Student: How can a binder grip a surface where charged side chains lie beside exposed aromatic rings? Covering the rings sheds water favorably, but burying a charge without a partner is costly. That is the problem on this mostly helical site of a HEAT repeat domain-containing protein from Pseudomonadota.

The target sequence is: MIHSAEEFKRYVESDNEEEFLKSRDAASDYVWFDILSKYPDLARQVAFNNTISMSVLEKLSDSEDSEVRWNVATKRRINRLIFERLAHDSDSSIRHRIACNPKVPADILTQLASDDDELVAEAAKKRLKI

The starting nanobody is: EVQLVESGGGLVQPGGSLRLSCAASGFTVSIYYISWVRQAPGKGLEWIGRIQDEDYTFYNPSLKSLVTISRDNSKNTLYLQMNSLRAEDTATYYCARGKGNGTISPSNIGKGMAYWGQGTTVTVSS

This is the structural model for those sequences.
Amino acid sequence: MIHSAEEFKRYVESDNEEEFLKSRDAASDYVWFDILSKYPDLARQVAFNNTISMSVLEKLSDSEDSEVRWNVATKRRINRLIFERLAHDSDSSIRHRIACNPKVPADILTQLASDDDELVAEAAKKRLKI
Amino acid sequence: EVQLVESGGGLVQPGGSLRLSCAASGFTVSIYYISWVRQAPGKGLEWIGRIQDEDYTFYNPSLKSLVTISRDNSKNTLYLQMNSLRAEDTATYYCARGKGNGTISPSNIGKGMAYWGQGTTVTVSS
């Protein structure tokens, strides 16, 4: 369990491999939001943590940093709100990642089959077998 | 001791392809986020992209269609595949790692490179 924003920062910045791996532990939503407030540059590291709650994922899905949004798009457990948001993302790489997400709702995948970006549309059509 | 050694550079004709290698020692490449960076003669550092845990990759948008980053964990080695090379791709290419697992990006590239090698030079010329 990660107990503070400062503890998370220490883990992700550690050159010790055992200590760095502790950055993958769970934390409360209070701690995650405290990290994002105090250390906004660590949003990329928060996005890589696979234990963060839906509330934290929703916050990250609206990030100005496309790498943060792309990492959210890789998560199989994101909710429909996030799928909808990222399926309309201005960055075609993020829309492509949504089209490749195993858990993407079928109606959103159908929408992506008509995407302006040919790679996004082709990935969606392949998944729909059309 | 943390070390990164780049290799595979050389002379290549425009339109050609080249694969660069980054041999790492003193740390496990699959744990850390490692970037490729380049510096053209007389220019500043340019971030190419990064590979991180589970082989997720991120690329400089202007280079995304031209490069692919990969790794072979059994050899503790990263690769940069470059295709359709142009004269403007002439540069010294580095692999680099931040302190701990700090992310190297265009905004912190020089300050974020805690460990990096001597680089390997690619010349694209007819």
């Amino acid at each position: 369990m990660i107990h503070s924003a400062e503890e998370f920062k220490r883990y992700v910045e550690s050159d010790n491999e055992e200590e760095f791996l502790k950055s993958r532990d769970a934390a409360s939503d209070y701690v995650w939001f405290d990290i994002l407030s105090k250390y906004p540059d660590l949003a990329r590291q928060v996005a890589f943590n696979n234990t963060i709650s839906m509330s934290v994922l929703e916050k990250l899905s609206d990030s100005e940093d496309s790498e943060v949004r792309w990492n959210v798009a890789t998560k199989r457990r994101i909710n429909r709100l996030i799928f909808e948001r990222l399926a309309h993302d201005s960055d075609s790489s993020i829309r492509h990642r949504i089209a490749c997400n195993p858990k993407v709702p079928a109606d959103i995948l159908t929408q992506l089959a008509s995407d302006d970006d040919e790679l996004v549309a082709e990935a969606a059509k392949k998944r729909l077998k059309i | 001791e943390v070390q990164l050694v780049e290799s595979g550079g050389g002379l290549v004709q425009p339109g050609g392809s080249l694969r660069l290698s980054c041999a790492a020692s003193g740390f496990t490449v699959s744990i850390y986020y490692i970037s490729w960076v380049r510096q053209a003669p007389g220019k500043g550092l340019e971030w190419i992209g990064r590979i991180q845990d589970e082989d997720y990759t991120f690329y400089n948008p202007s280079l995304k269609s031209l490069v692919t980053i990969s790794r072979d964990n059994s050899k503790n080695t990263l690769y940069l595949q470059m295709n359709s090379l142009r004269a403007e791709d002439t540069a010294t290419y580095y692999c680099a790692r931040g302190k701990g697992n700090g992310t190297i990006s265009p905004s912190n590239i020089g300050k974020g490179m805690a460990y990096w090698g001597q680089g390997t030079t690619v010349t694209v010329s007819s």

Tutor: Both shape and chemistry have to match. All structures and outcomes here come from computation, not from laboratory measurement. Residues are numbered sequentially along each chain, without an antibody numbering scheme, and every change is in the binder.

Student: What happens with D53P and E54L in CDR2, plus K99R and S105D in CDR3?

Tutor: Predicted affinity increases. D53 only grazed the target's R24, whereas P53 rests against its F48. D105 forms a salt bridge with target R44, where serine had no steady partner. L54 gives up glutamate's faint contact with target N50, and R99 just reaches target V12, E13 and D15.

Removing two acids near an aromatic patch plausibly makes it easier to bury. But the whole binder shifts, bringing its Y115 onto target D15 and loosening its Y33 from F48, so no single change gets the credit. All four carry forward.

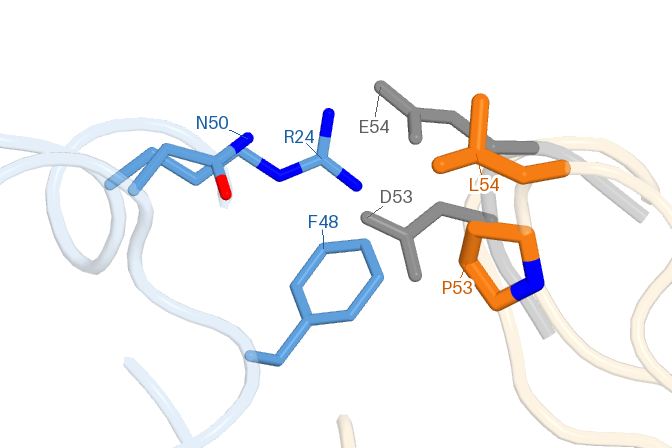
D53P and E54L are shown with target R24, F48 and N50, with old side chains in gray, new ones in orange and target residues in blue. In every panel, a dashed line is a polar contact in that particular model; some don't hold up in repeat predictions, and the text doesn't count them.

Student: What about Y115F, in CDR3?

Tutor: It is expected to hurt. Phenylalanine still lies against target D15, but lacks the hydroxyl that hydrogen-bonded to it. The backbone of binder G100 also loses its bond to D15, suggesting that the hydroxyl helps organize a small polar network. Tyrosine stays.

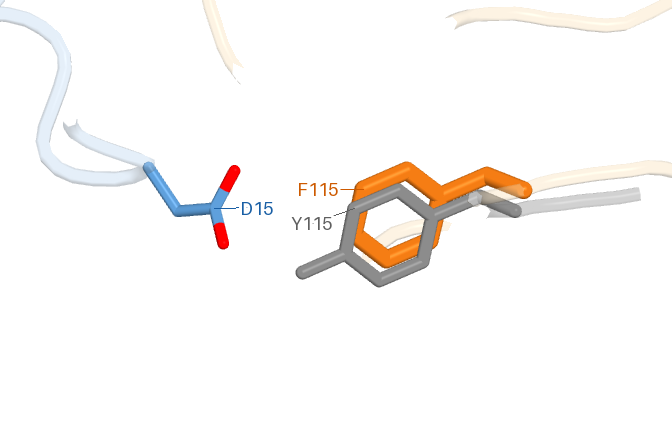
Y115F is shown beside target D15.

Student: And P53Q in CDR2 with N101K in CDR3?

Tutor: This mutant is expected to be a much weaker binder. In the best design so far, P53 covers target F48, while N101 nestles against target V12, F20 and Q45, with backbone hydrogen bonds to V12 and Q45. The mutant cannot be placed reliably, so its contacts are unknown. Longer, flexible polar side chains may fit these close quarters poorly, but either change could be responsible.

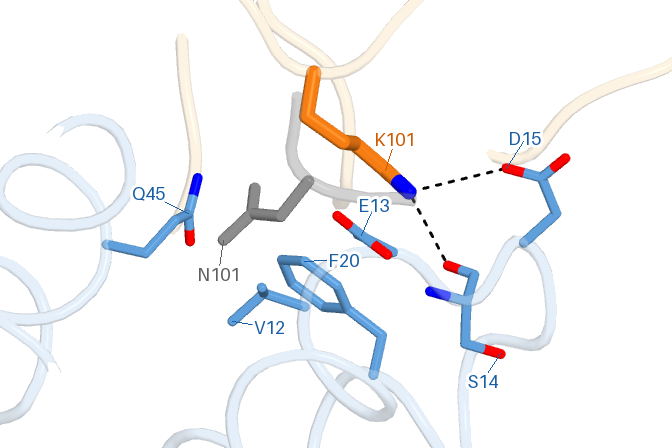
N101K is shown among target V12, D15, F20 and Q45.

Student: How does R99E, a charge reversal in CDR3, fare?

Tutor: Predicted affinity decreases sharply. R99 only brushes target V12, E13 and D15, yet with glutamate no dependable binding arrangement emerges. Two of those neighbors are acidic, so repulsion is a likely cause. Charge can matter even where direct contact is light.

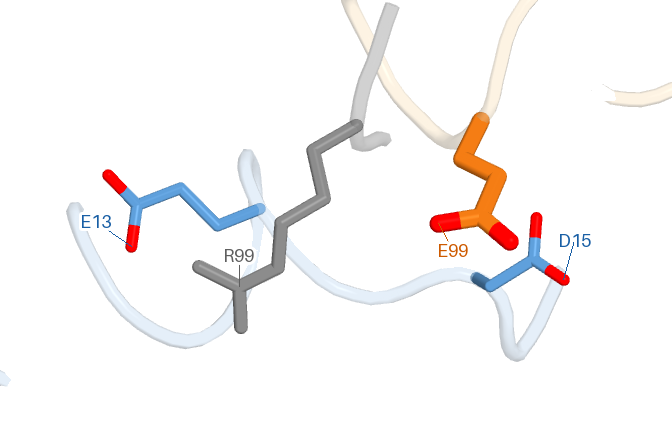
R99E is shown with target E13 and D15.

Student: Suppose Y32N in CDR1 comes with G100Y in CDR3.

Tutor: Together they are expected to hurt badly. Y32 lay against target E17, and the G100 backbone hydrogen-bonded to target D15. Where the replacements sit is uncertain. Asparagine offers less surface than a ring, and tyrosine may crowd a turn that suits glycine, though the two effects cannot be separated.

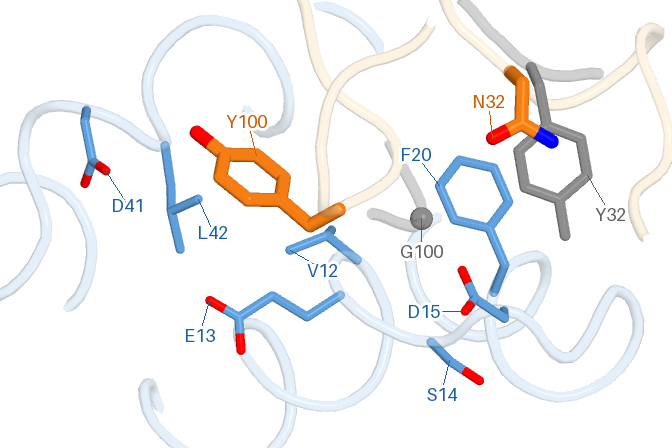
G100Y and Y32N are shown near target V12, D15, F20 and L42.

Student: What do Y33I in CDR1 and R97H in CDR3 do?

Tutor: They bring a large decrease in predicted affinity. Y33 was only skimming target F48, but R97 made a salt bridge with target D15. Histidine is shorter and mostly neutral, so losing that bridge is a reasonable guess. The mutant has no trustworthy structure to check, and isoleucine may contribute.

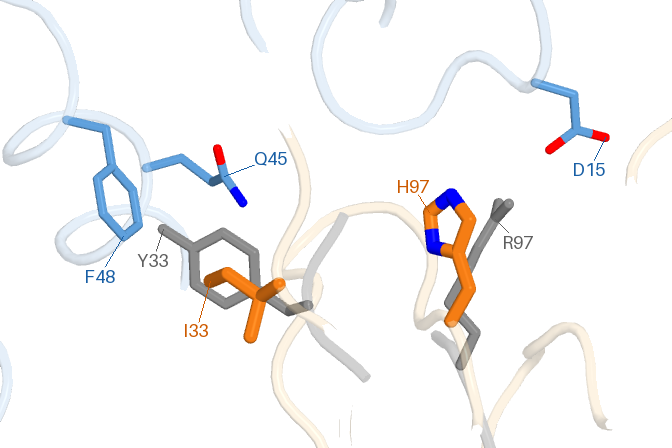
Y33I and R97H are shown with target D15, Q45 and F48.

Student: And N101H on its own?

Tutor: That alone is expected to make a far weaker binder. Asparagine fits against target V12, F20 and Q45, while the histidine mutant finds no convincing placement. Although the bond to V12 joins two backbones, the side chain probably has to be compact to let them meet. That would also fit the earlier mutant containing lysine here.

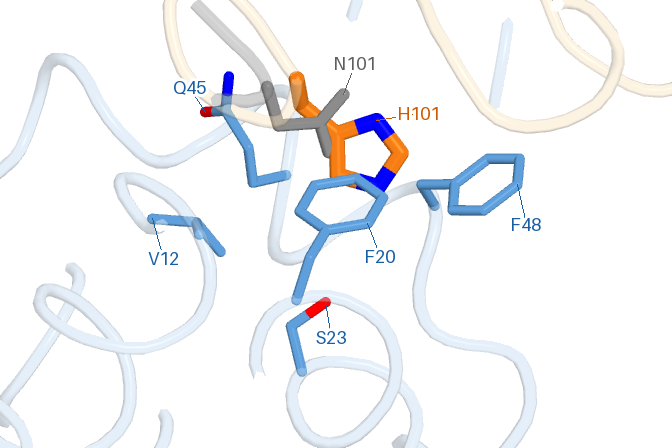
N101H is shown among target V12, F20, Q45 and F48.

Student: How about I31T, Y56L, D105A and Y115F, spread over all three loops?

Tutor: Predicted affinity decreases greatly. I31 touched target E17, F20 and L21, Y56 lay on target W70 and T74, D105 paired with target R44, and Y115 bonded to target D15. The new contacts are unresolved, but each replacement removes nonpolar surface or a polar group. Only Y115F has a separate prediction, so the others' shares are unknown. The first mutant remains the best design so far.

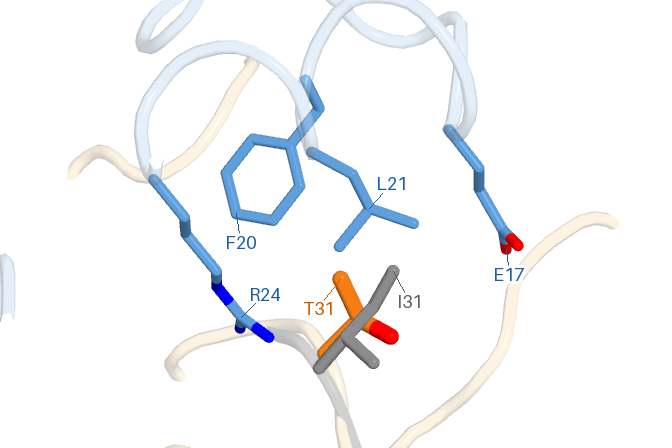
I31T is laid onto the earlier design's pose, beside target E17, F20, L21 and R24.

Student: What comes of Y32W in CDR1 with G102T in CDR3?

Tutor: This pair is expected to help. Tyrosine leaned only on target E17, whereas tryptophan spreads across D15, E17 and F20 and hydrogen-bonds to E17. An indole offers a broad face and an NH donor, which suits a spot mixing acids with an aromatic ring. Binder position 102 hardly meets target Q45 before or after. The contacts point to tryptophan without isolating it, and both changes are kept.

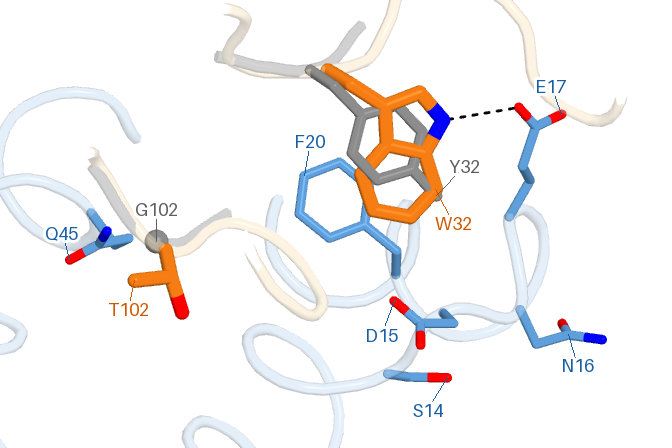
Y32W and G102T are shown with target D15, E17, F20 and Q45.

Student: And F27R in CDR1 with D105Q in CDR3?

Tutor: The result is expected to be a weaker binder. F27 only grazed target E17, while R27 settles against target D15 and bonds to its backbone. However, Q105 cannot keep the salt bridge with target R44, and binder T28 and W32 lose their hydrogen bonds to E17. The losses apparently outweigh the gain.

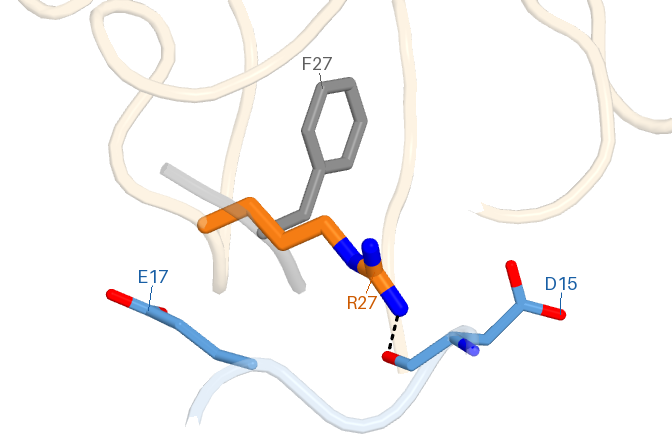
F27R is shown beside target D15 and E17.

Student: What if CDR1 takes I31D and W32Y?

Tutor: That is expected to hurt a great deal. I31 covered target F20 and L21, and W32 spanned target D15, E17 and F20. The mutant's position is unclear. Since earlier designs accommodated tyrosine, I suspect mainly the aspartate, which would put a charge against nonpolar side chains and near E17. Losing the indole may add to the cost.

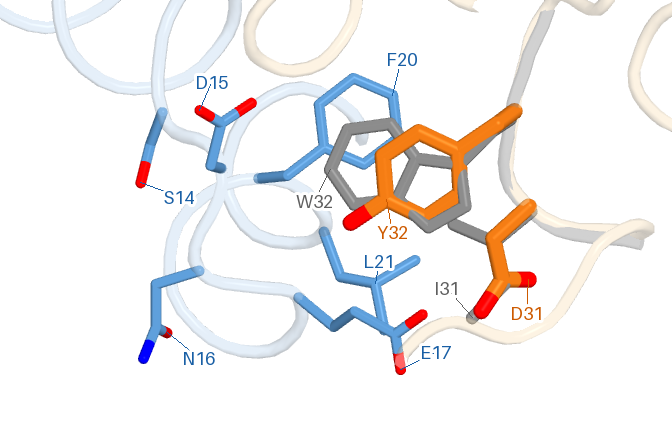
W32Y and I31D are laid onto the earlier design's pose, near target D15, E17, F20 and L21.

Student: What does Q52N do in CDR2?

Tutor: Predicted affinity increases markedly. Glutamine made only glancing contact with target F48 and N71. Asparagine, one methylene shorter, fits against target F48 and E67 and hydrogen-bonds to E67 and N71. Binder Y33 now also presses on F48 and E67 and bonds to E67.

In exchange, binder Y56 leaves target F48 and T74, and binder F58 leaves E67. The shorter side chain seems to hold the same amide where it can find partners. N52 joins the best design so far.

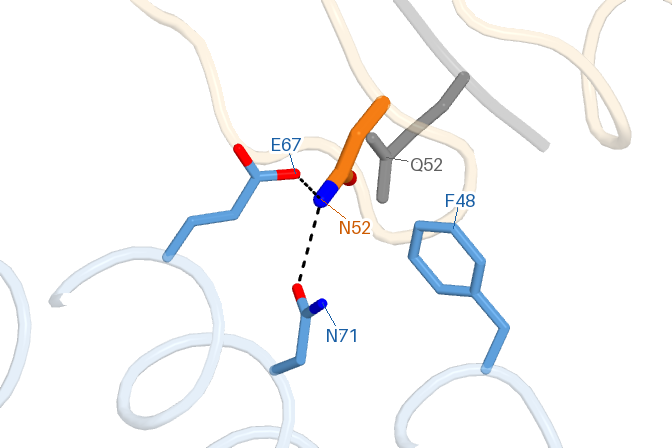
Q52N is shown with target F48, E67 and N71.

Student: Consider T28K in CDR1, R50D and L54H in CDR2, and G100N in CDR3.

Tutor: A much weaker binder is expected. T28 bonded to target E17 through both backbone and side chain, L54 had come to rest on target F48 and N71, and G100 bonded to target D15. R50 sat near the target's like-charged R44, so an acid there looks attractive. But the mutant has no reliable pose, and any benefit cannot be told apart from damage elsewhere.

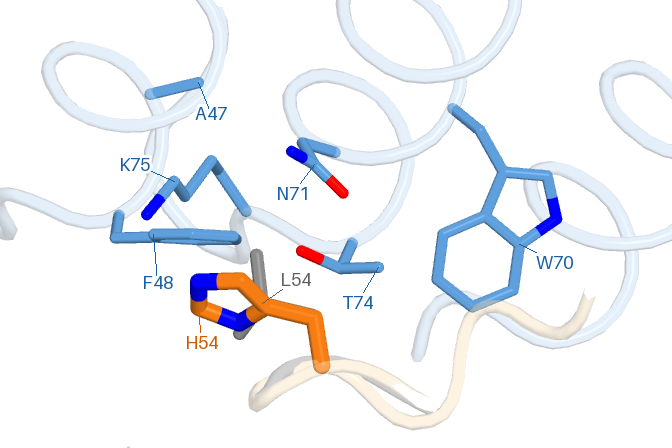
L54H is laid onto the earlier design's pose, among target F48, W70, N71 and T74.

Student: And Y33F with R50N?

Tutor: Predicted affinity decreases steeply. F33 keeps tyrosine's packing against target F48 and E67 but loses the hydrogen bond to E67. N50 removes the like charge near target R44 and finds no steady partner. Binder N52 also loses its bond to target N71, and binder R99 its packing against target D15. The hydroxyl may support the surrounding network, though R50 could have a role that its contacts do not reveal.

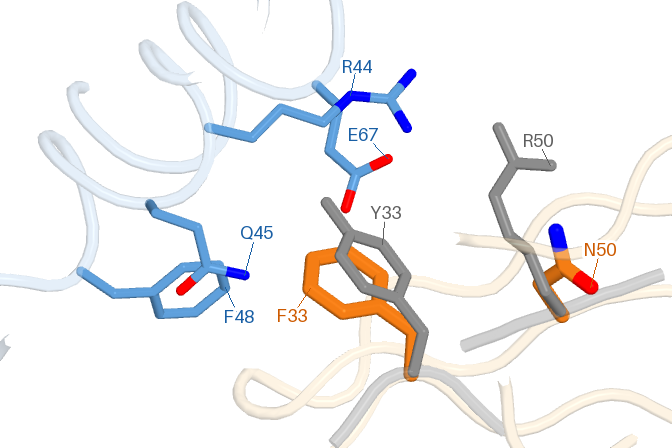
Y33F and R50N are shown with target R44, Q45, F48 and E67.

Student: How do L54N in CDR2 and R97G in CDR3 turn out?

Tutor: They are expected to hurt. Where leucine touched target F48 and N71, asparagine touches F48 and T74 and bonds to N71, with a backbone hydrogen bond to W70. Binder Y56 also gains a bond to target S66. But glycine erases R97's salt bridge with target D15, binder G100 and Y115 lose their bonds to D15, and binder N101 loses packing against target V12. That unravelling in CDR3 is the likelier cause.

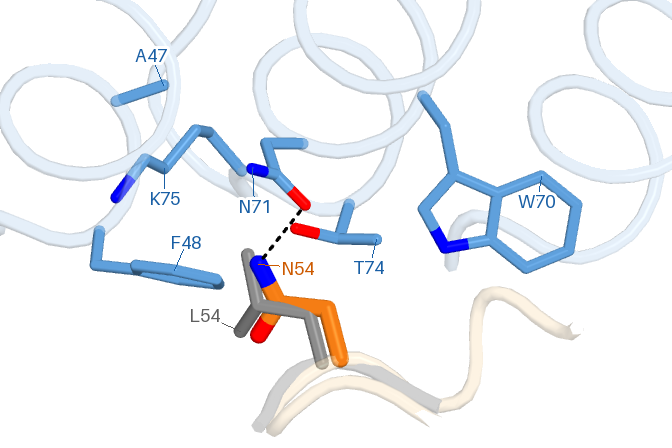
L54N is shown among target F48, W70, N71 and T74.

Student: What about L54S alone?

Tutor: Predicted affinity is essentially unchanged. Serine trades leucine's packing against target F48 and N71 for a backbone hydrogen bond with target W70, and binder Y56 again bonds to target S66. This tolerance of a small polar residue strengthens the suspicion that R97G caused the previous decrease. Leucine is retained.

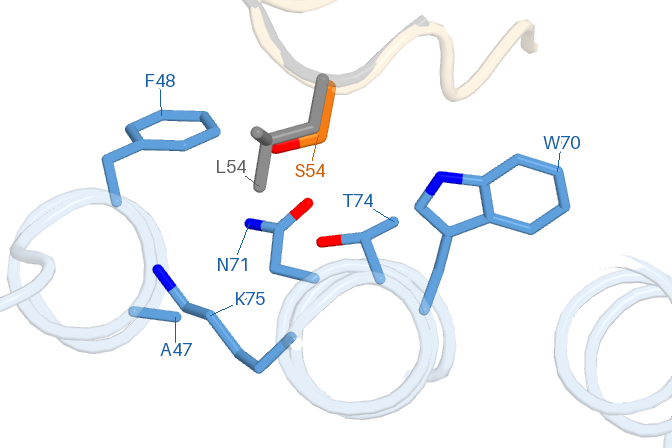
L54S is shown among target F48, W70, N71 and T74.

Student: Where does that leave the design?

Tutor: The overall best carries Y32W, Q52N, D53P, E54L, K99R, G102T and S105D. Its interface is confidently modelled, and it is expected to be a much stronger binder than the starting nanobody.

Its sequence is: EVQLVESGGGLVQPGGSLRLSCAASGFTVSIWYISWVRQAPGKGLEWIGRINPLDYTFYNPSLKSLVTISRDNSKNTLYLQMNSLRAEDTATYYCARGRGNTTIDPSNIGKGMAYWGQGTTVTVSS

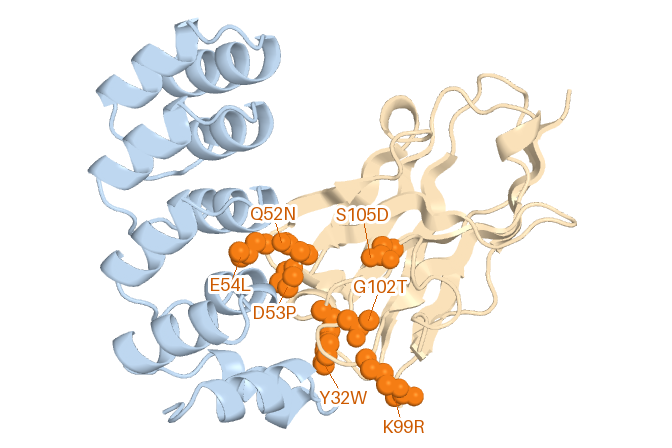
The final complex is shown with the target in pale blue, the binder in pale orange and side chains that differ from the start as orange spheres.

Student: So what does this target want from a binder?

Tutor: The predictions favor partners for its acids and close cover for its rings. Target D15 takes positive charges from binder R97 and R99, a hydroxyl from Y115 and a backbone bond from G100, while a compact N101 fits against target V12 and Q45. Target E17, F20 and L21 suit the binder's hydrogen-bonding T28, nonpolar I31 and broad W32. Around target F48, E67 and N71, the favored binder residues are a short amide at 52, tyrosine at 33 and proline at 53, with Y56 reaching target W70.

Binder position 54 accepts leucine or serine. The case for binder D105 is less clear, since its salt bridge is not among the final contacts.

The predictions argue against an acid at binder position 99 and probably at 31, a bulkier residue at 101, and removing R97 or the hydroxyls that bond to target acids. They also suggest that a new contact is a poor trade when it comes with a broken network around target D15 or E17.